How does an antibody grip a surface crowded with negative charge? This site on aspartate kinase, from the Terrabacteria group, is largely loops, where carboxylates and backbone groups need polar partners and a few hydrophobic side chains offer packing. All structures and binding changes here come from a computer model judging predicted interfaces, not from measurement.

Target: MKLNILDSTFSIVKIPPTATIPSWATTCDIFSITRTDEELSIVYPTDCLPINEEFEEVESDWKYIKVEGVLDFGLTGILASLANPLAENKISIFAICTFNMDYLLVKSHSIEKARFVLENEGHSFI

Starting antibody Fv: VH: EVQLQQSGAELVKPGASVKLSCTASGFTKTSFYMHWVKQRPEQGLEWIGRIYPKDGGTKYDPKFQGKATITADTSSNAAYLQLSSLTSEDTAVYFCARGLFPFNYWGQGTLVTVSS VL: DIVLTQSPASLAVSLGQRATISCRASESVSSGSYDRLHWYQQKPGQPPKLLIYRASDLASGIPTRFSGSGSRTDFTLTINPVEADDVATYYCQQTKNDLLAFGGGTKLEIK

Modelled complex:
């Protein structure tokens, strides 16, 4: 797969599942909002977060690995081909899947190891 | 109420090392970046780098690679800047700053003077 | 790496007049609906203080006579009217990428 590490650093914010989606959470160029019956999870560029807000539950300092291209729903094992090598090397991930493609978040301190692991599996970085 | 308190001024000799501290108080519990910024006399601001204290991950401006080492102690809400192999070019005020982006809170600065 | 160029390096402005400070980025600092460009004030002997964030948003407690404008690569800090308390050096900063950068600073004096 061709992969791209984005310039920005990302945060993952957890708020109550019944909360109204914050107005700031939809104004930046890249975001992911997932609501379940247990949480409202927001993946967001760290430098787009509101500056005056203290977050009760936030995990910051993530790098965002974008899979370049369009994934066919008929293909199998695409996410596993990225996630399994990282897991075998004890690199924690946060995964986001969309209609066309998959994205992985990896902690900034693990990004160079993650690049090396994925290149050894035959992936390439732009 | 929110404060960043920095350690006191340092007078050191060329070739030595120094370790500066910055302690955060008045924050509720969220872990944010702690940044370090250099300002030489009568000159501008230079970003040195940052740490994410929760996991110890750092990022440095390439200009400070090998010169600066940033560490943190989550139990004391402190971040540290170590400067090695000091020269006269390292004479400056060093600020810590806190915020995801931009920098909402700044310490008072620590003067480091490198003199023979 | 994004280089920020401020102009002028210094200016002198009469009390009650308008001051205009420019910051130009070597590449766009825009992403989505945000410009990742911020302004700080530093008075002599003090740490910097945030004035304007994301090009145009006023920081808490900052008087409305400070304003920011511009987008992508060209940004302006305006002080109108200038008061004696505004004697300081003003810095722009970009946070679009992991290698944060400040502009060279603009020193404001009262003439």
């Amino acid at each position: 797969m061709k992969l791209n590490i984005l310039d920005s650093t990302f945060s993952i914010v957890k708020i109550p599942p019944t909360a109204t989606i914050p107005s700031w959470a939809t104004t930046c160029d890249i975001f992911s909002i997932t609501r379940t019956d247990e949480e409202l999870s927001i993946v967001y560029p760290t430098d787009c977060l509101p500056i005056n807000e203290e977050f009760e539950e936030v995990e910051s300092d993530w790098k965002y690995i974008k899979v370049e291209g369009v994934l066919d729903f008929g293909l199998t094992g695409i996410l596993a081909s990225l996630a399994n090598p990282l897991a075998e090397n004890k690199i924690s991930i946060f995964a986001i899947c969309t209609f066309n493609m998959d994205y992985l978040l990896v902690k900034s301190h693990s990004i160079e190891k993650a690049r090396f692991v994925l290149e050894n599996e035959g992936h390439s970085f732009i | 109420e929110v404060q960043l308190q920095q350690s006191g001024a340092e007078l050191v000799k060329p070739g030595a090392s120094v370790k500066l501290s910055c302690t955060a108080s008045g924050f509720t519990k969220t872990s944010f970046y702690m940044h370090w910024v250099k300002q030489r006399p009568e000159q501008g601001l230079e970003w040195i780098g940052r740490i994410y204290p929760k996991d110890g991950g750092t990022k440095y401006d390439p200009k400070f690679q090998g010169k600066a080492t940033i560490t943190a102690d989550t139990s004391s809400n402190a971040a540290y800047l170590q400067l090695s192999s000091l020269t006269s070019e390292d004479t400056a005020v060093y600020f810590c700053a806190r915020g995801l982006f931009p920098f909402n809170y700044w310490g008072q600065g620590t003067l480091v003077t490198v003199s023979s | 790496d994004i280089v920020l160029t401020q102009s002028p390096a210094s200016l002198a402005v009469s009390l009650g007049q308008r001051a205009t400070i420019s910051c130009r980025a070597s590449e766009s600092v825009s992403s989505g609906s945000y410009d990742r460009l911020h302004w700080y004030q530093q008075k002599p002997g003090q740490p910097p203080k945030l004035l304007i964030y994301r090009a145009s948003d006023l920081a808490s407690g900052i008087p409305t006579r400070f304003s920011g404008s511009g987008s992508r690569t060209d940004f302006t800090l305006t002080i109108n009217p200038v008061e004696a308390d505004d004697v300081a050096t003003y810095y722009c900063q970009q946070t679009k990428n992991d290698l944060l950068a400040f502009g060279g600073g603009t020193k404001l004096e009262i003439k």

Numbering runs sequentially along each chain. Each design modifies the current lead, initially this Fv, and only replacements predicted to improve on it carry forward.

## Design 1

Heavy-chain Lys29 forms a salt bridge with target Glu56, and heavy-chain Tyr33 hydrogen-bonds to and packs against target Asp61. What follows from Lys29 to Ala and Tyr33 to Arg?

Prediction: The pair is predicted to impair binding. Arg33 pairs with Asp61, but Ala29 loses contact. The new salt bridge probably cannot repay the lost one and the ring's packing.

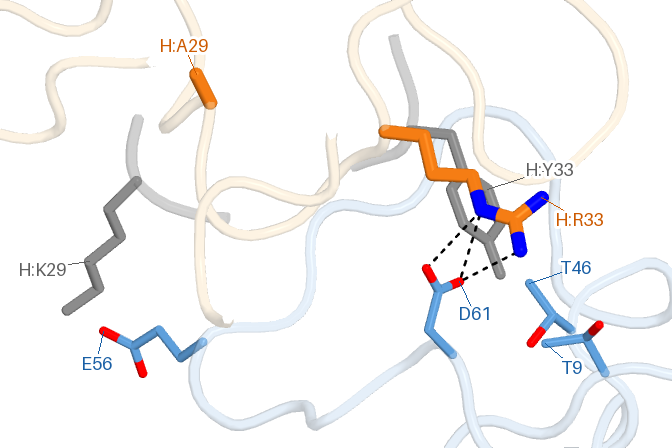
Heavy-chain Lys29 to Ala and Tyr33 to Arg (old gray, new orange), with target Glu56 and Asp61 (blue). Throughout, dashed lines are the polar contacts of just the one model drawn; the description keeps to bonds found in a majority of the models.

## Design 2

What about heavy-chain Lys29 to Arg, at the bridge to target Glu56, plus heavy-chain Ser31 to Thr, where serine has no lasting contact?

Prediction: Binding is predicted to stay similar. Arg29 loses the bridge despite its charge, while Thr31 meets target Val58, perhaps compensating.

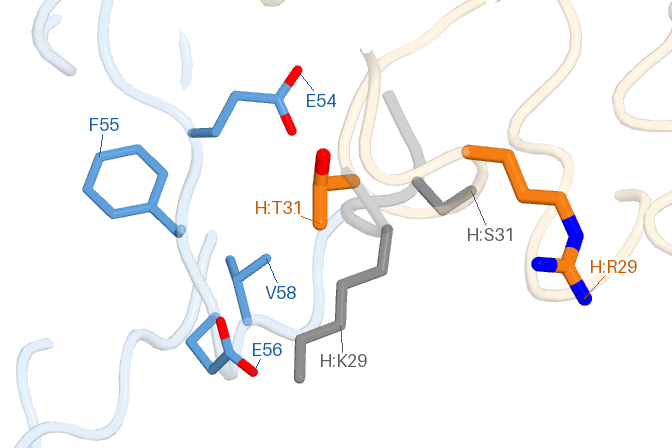
Heavy-chain Lys29 to Arg and Ser31 to Thr, with target Glu56 and Val58.

## Design 3

Light-chain Tyr53, in the framework, rests against target Ile51; light-chain Asp98 bonds with target Thr9 and Lys63. How do Tyr53 to Ser and Asp98 to Leu fare?

Prediction: They are predicted to impair binding. Ser53 only grazes Ile51, and Leu98 touches Lys63 without pairing with its charge. Either loss could be responsible.

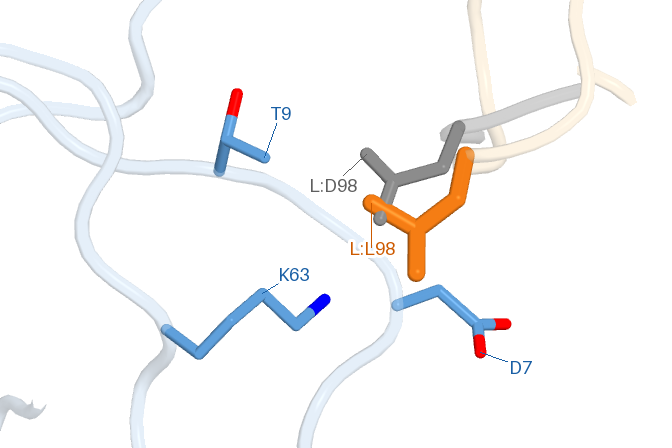
Light-chain Asp98 to Leu, with target Thr9 and Lys63.

## Design 4

Heavy-chain Phe101 lies against target Thr46 and Asp47, and light-chain Ser31 hydrogen-bonds to target Asp29. What comes of Phe101 to Gly and Ser31 to Tyr?

Prediction: Little change in binding is predicted. Glycine surrenders packing, but Tyr31 reaches target Ile30 and light-chain Ser33 takes over bonding to Asp29, possibly balancing the loss.

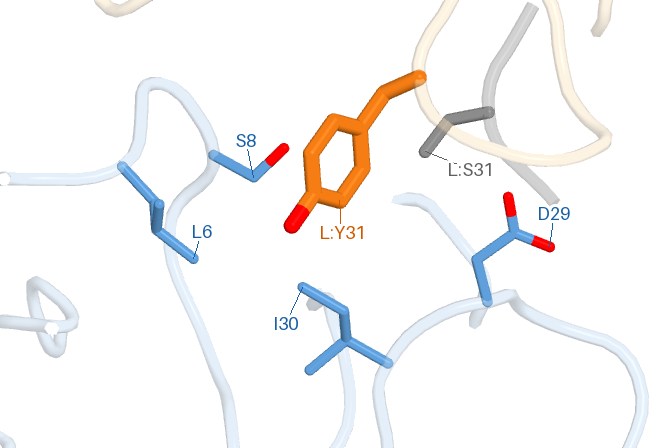
Light-chain Ser31 to Tyr, with target Asp29 and Ile30.

## Design 5

Heavy-chain Tyr33 hydrogen-bonds to target Asp61, and light-chain Arg36 forms a salt bridge with target Asp47. What do Tyr33 to Phe and Arg36 to Ser do?

Prediction: Binding is predicted to hold roughly level. Phe33 still packs against Asp61 and Ser36 hydrogen-bonds to Asp47, which may preserve enough of each role.

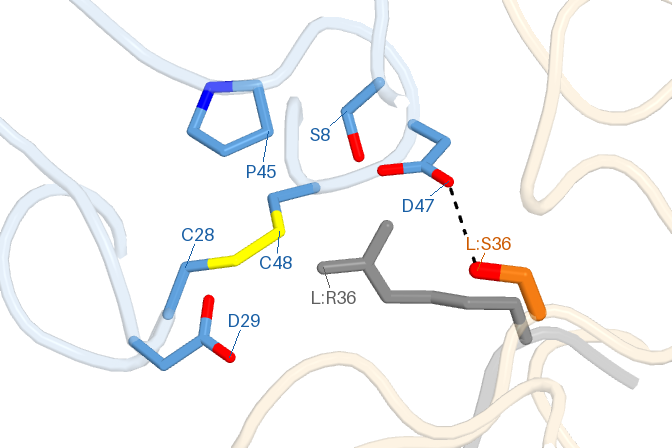
Light-chain Arg36 to Ser, with target Asp47.

## Design 6

Heavy-chain Arg50 bonds with target Thr9 and Asp61. Light-chain Tyr34 hydrogen-bonds to target Thr27 and covers Cys28 and Cys48. What happens with Arg50 to Ile and Tyr34 to Glu?

Prediction: This is predicted to impair binding severely. No reliable pose emerges, so contacts cannot explain it. Removing positive charge while adding negative charge plausibly suits this acidic site poorly.

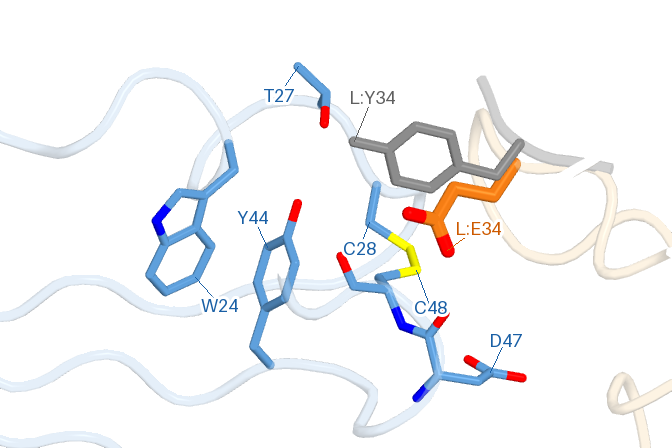
Light-chain Tyr34 to Glu, overlaid on the current lead's pose, with target Thr27, Cys28 and Cys48.

## Design 7

Heavy-chain Ser31 lacks a steady partner, while light-chain Tyr34 meets target Thr27, Cys28 and Cys48. How about Ser31 to Asn and Tyr34 to His?

Prediction: Together they are predicted to improve binding, and this becomes the current lead. Asn31 touches target Val58 and hydrogen-bonds to Ser60; His34 loses the Thr27 bond but keeps the cysteine packing. The gain may reflect added contacts with a ring retained, though neither replacement is tested alone.

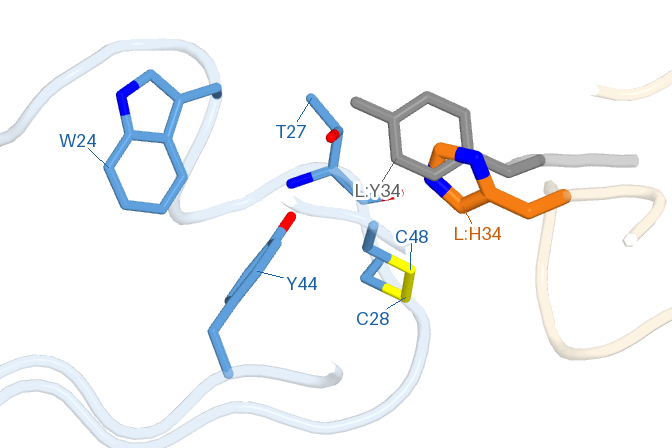
Light-chain Tyr34 to His, with target Thr27, Cys28 and Cys48.

## Design 8

Heavy-chain Asn104 now only brushes target Ile51 and Asn52, and light-chain Asn97 sits against target Asp7. What results from Asn104 to Arg and Asn97 to Asp?

Prediction: The replacements are predicted to impair binding. Arg104 hydrogen-bonds to Asn52 and the Ile51 backbone, but Asp97 remains beside Asp7, where repulsion may outweigh those gains.

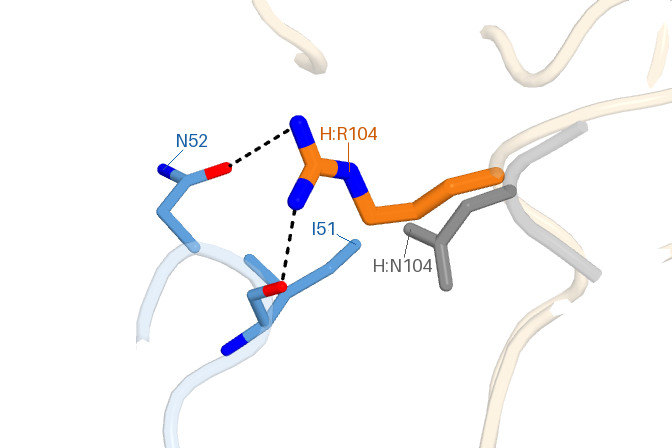
Heavy-chain Asn104 to Arg, with target Ile51 and Asn52.

## Design 9

Heavy-chain Arg50 pairs with target Asp61. Heavy-chain Tyr52 covers target Ser60 and Asp61, hydrogen-bonding to the Ser60 backbone. What about Arg50 to Pro and Tyr52 to Phe?

Prediction: They are predicted to impair binding greatly, leaving no trustworthy pose. Possible causes include the lost charge, the missing hydroxyl and backbone strain from proline.

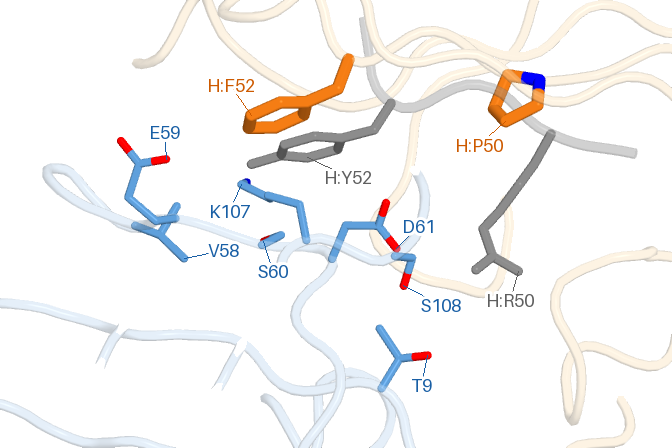
Heavy-chain Arg50 to Pro and Tyr52 to Phe, with target Ser60 and Asp61.

## Design 10

Heavy-chain Asp55 pairs with target Lys107 but lies near like-charged Asp61. Light-chain Arg54 hydrogen-bonds to the target backbone at Asp47 and Leu49. How do Asp55 to Ser and Arg54 to Ile fare?

Prediction: This combination is predicted to impair binding sharply, and its placement is uncertain. Serine cannot form the salt bridge, nor isoleucine those hydrogen bonds, which probably outweighs any relief from repulsion.

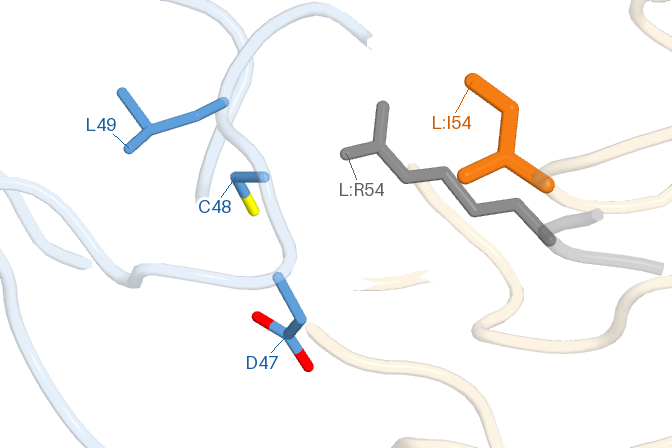
Light-chain Arg54 to Ile, with target Asp47, Cys48 and Leu49.

## Design 11

Heavy-chain Thr28 hydrogen-bonds to target Glu54, while heavy-chain Tyr52 spans target Ser60 and Asp61. What follows from Thr28 to Asp and Tyr52 to Asn?

Prediction: A large impairment of binding is predicted. Asp28 scarcely reaches Glu54, perhaps repelled. Asn52 hydrogen-bonds to Asp61 but seems too short to hold Ser60.

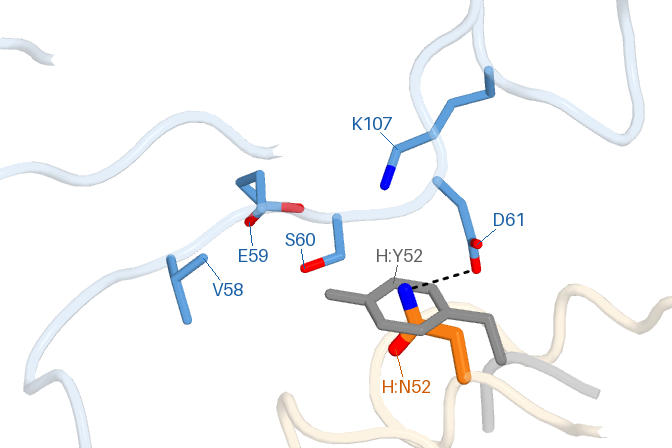
Heavy-chain Tyr52 to Asn, with target Ser60 and Asp61.

## Design 12

What about heavy-chain Tyr52 to Arg, where the ring meets target Ser60 and Asp61, alongside light-chain Tyr53 to Leu, at the contact with target Ile51?

Prediction: These are predicted to impair binding heavily, with no dependable pose to interpret. Positive charge and an aliphatic side chain apparently cannot stand in for the two tyrosines.

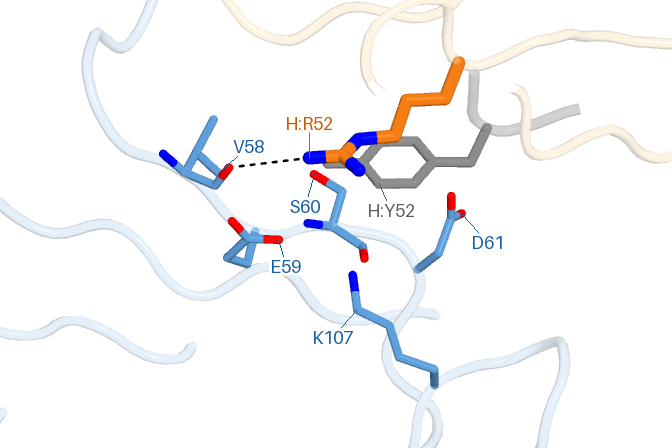
Heavy-chain Tyr52 to Arg, with target Ser60 and Asp61.

## Design 13

Heavy-chain Phe32 has no persistent target contact, and heavy-chain Leu100 touches target Thr46. What comes of Phe32 to Tyr and Leu100 to Asn?

Prediction: Binding is predicted to improve, making this the current lead. Tyr32 hydrogen-bonds to the target's Glu53 backbone and leans on Glu54, while Asn100 keeps the Thr46 contact. The added hydroxyl may help, as may a new bond from heavy-chain Tyr33 to target Thr9, but the replacements' effects cannot be separated.

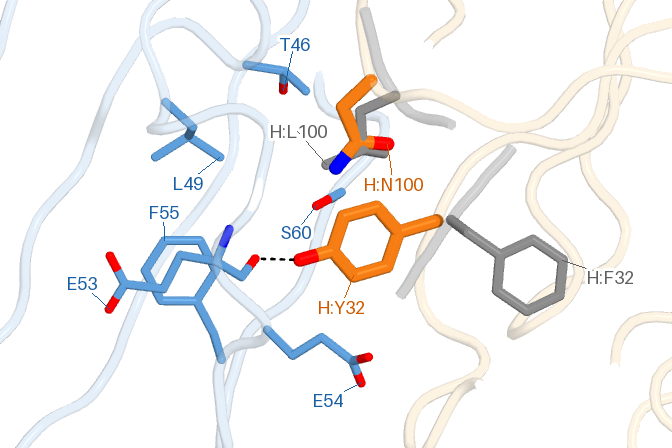
Heavy-chain Phe32 to Tyr and Leu100 to Asn, with target Thr46, Glu53 and Glu54.

## Design 14

Light-chain Ser31 and the backbone of neighboring Gly32 hydrogen-bond to target Asp29. What do Ser31 to Tyr and Gly32 to Leu do?

Prediction: Binding is predicted to remain much the same. Tyr31 meets target Asp7 and Ser8, and Leu32 covers target Cys28 through Ile30 and Pro45. Light-chain Ser33 now bonds to Asp29, while light-chain His34 leaves Cys28, suggesting that contacts are largely traded.

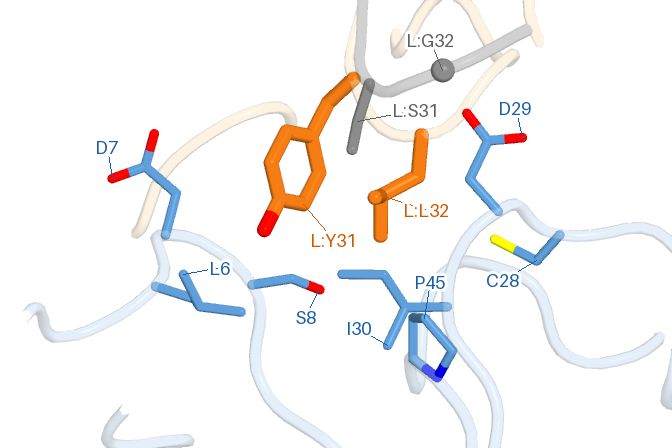
Light-chain Ser31 to Tyr and Gly32 to Leu, with target Asp7, Asp29 and Ile30.

## Design 15

Heavy-chain Phe27 skims target Glu54, and heavy-chain Gly57 hardly meets target Asp61 and His109. What happens with Phe27 to Pro and Gly57 to Trp?

Prediction: The pair is predicted to impair binding severely. Trp57 packs against His109, but Pro27 loses contact, and heavy-chain Thr28 and Tyr33 lose hydrogen bonds to target Glu54 and Thr9, respectively. Proline may distort CDR-H1, or tryptophan may strain CDR-H2.

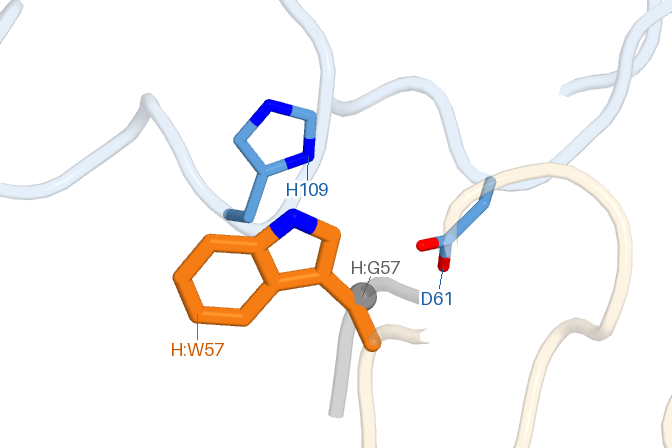
Heavy-chain Gly57 to Trp, with target Asp61 and His109.

## What the predictions favor

Design 13 is the best overall, carrying heavy-chain Ser31 to Asn, Phe32 to Tyr and Leu100 to Asn, plus light-chain Tyr34 to His. It is predicted to improve binding over the start, with moderate confidence in its modelled interface.

Final Fv: VH: EVQLQQSGAELVKPGASVKLSCTASGFTKTNYYMHWVKQRPEQGLEWIGRIYPKDGGTKYDPKFQGKATITADTSSNAAYLQLSSLTSEDTAVYFCARGNFPFNYWGQGTLVTVSS VL: DIVLTQSPASLAVSLGQRATISCRASESVSSGSHDRLHWYQQKPGQPPKLLIYRASDLASGIPTRFSGSGSRTDFTLTINPVEADDVATYYCQQTKNDLLAFGGGTKLEIK

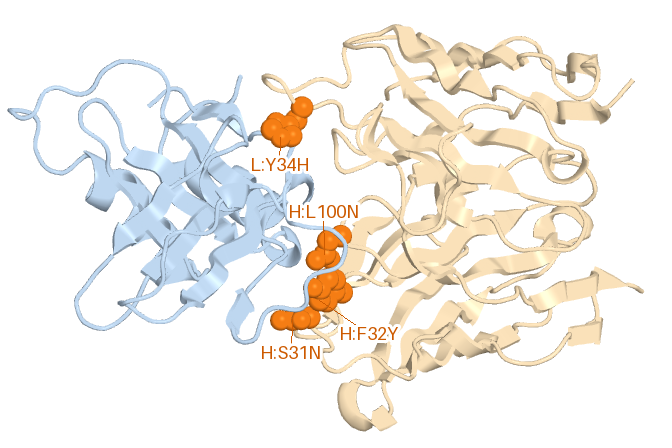
The final complex, with the target pale blue, the antibody pale orange and side chains differing from the start as orange spheres.

Because replacements come in pairs, lessons about single positions are inferences. The predictions most consistently favor heavy-chain Tyr52 over target Ser60 and positively charged heavy-chain Arg50 beside target Asp61: every design changing either fares far worse. They also favor an aromatic ring at heavy-chain position 33, polar heavy-chain Asn31 and Tyr32 reaching target Val58 and Glu53, and rings at light-chain positions 34 and 53 against the target's cysteines and Ile51.

Light-chain Arg54 appears worth keeping as a donor to the target backbone, as do heavy-chain Asp55 and light-chain Asp98 opposite target lysines. The predictions disfavor new carboxylates beside target acids, proline at heavy-chain positions 27 and 50, and adding arginine merely because the site is acidic.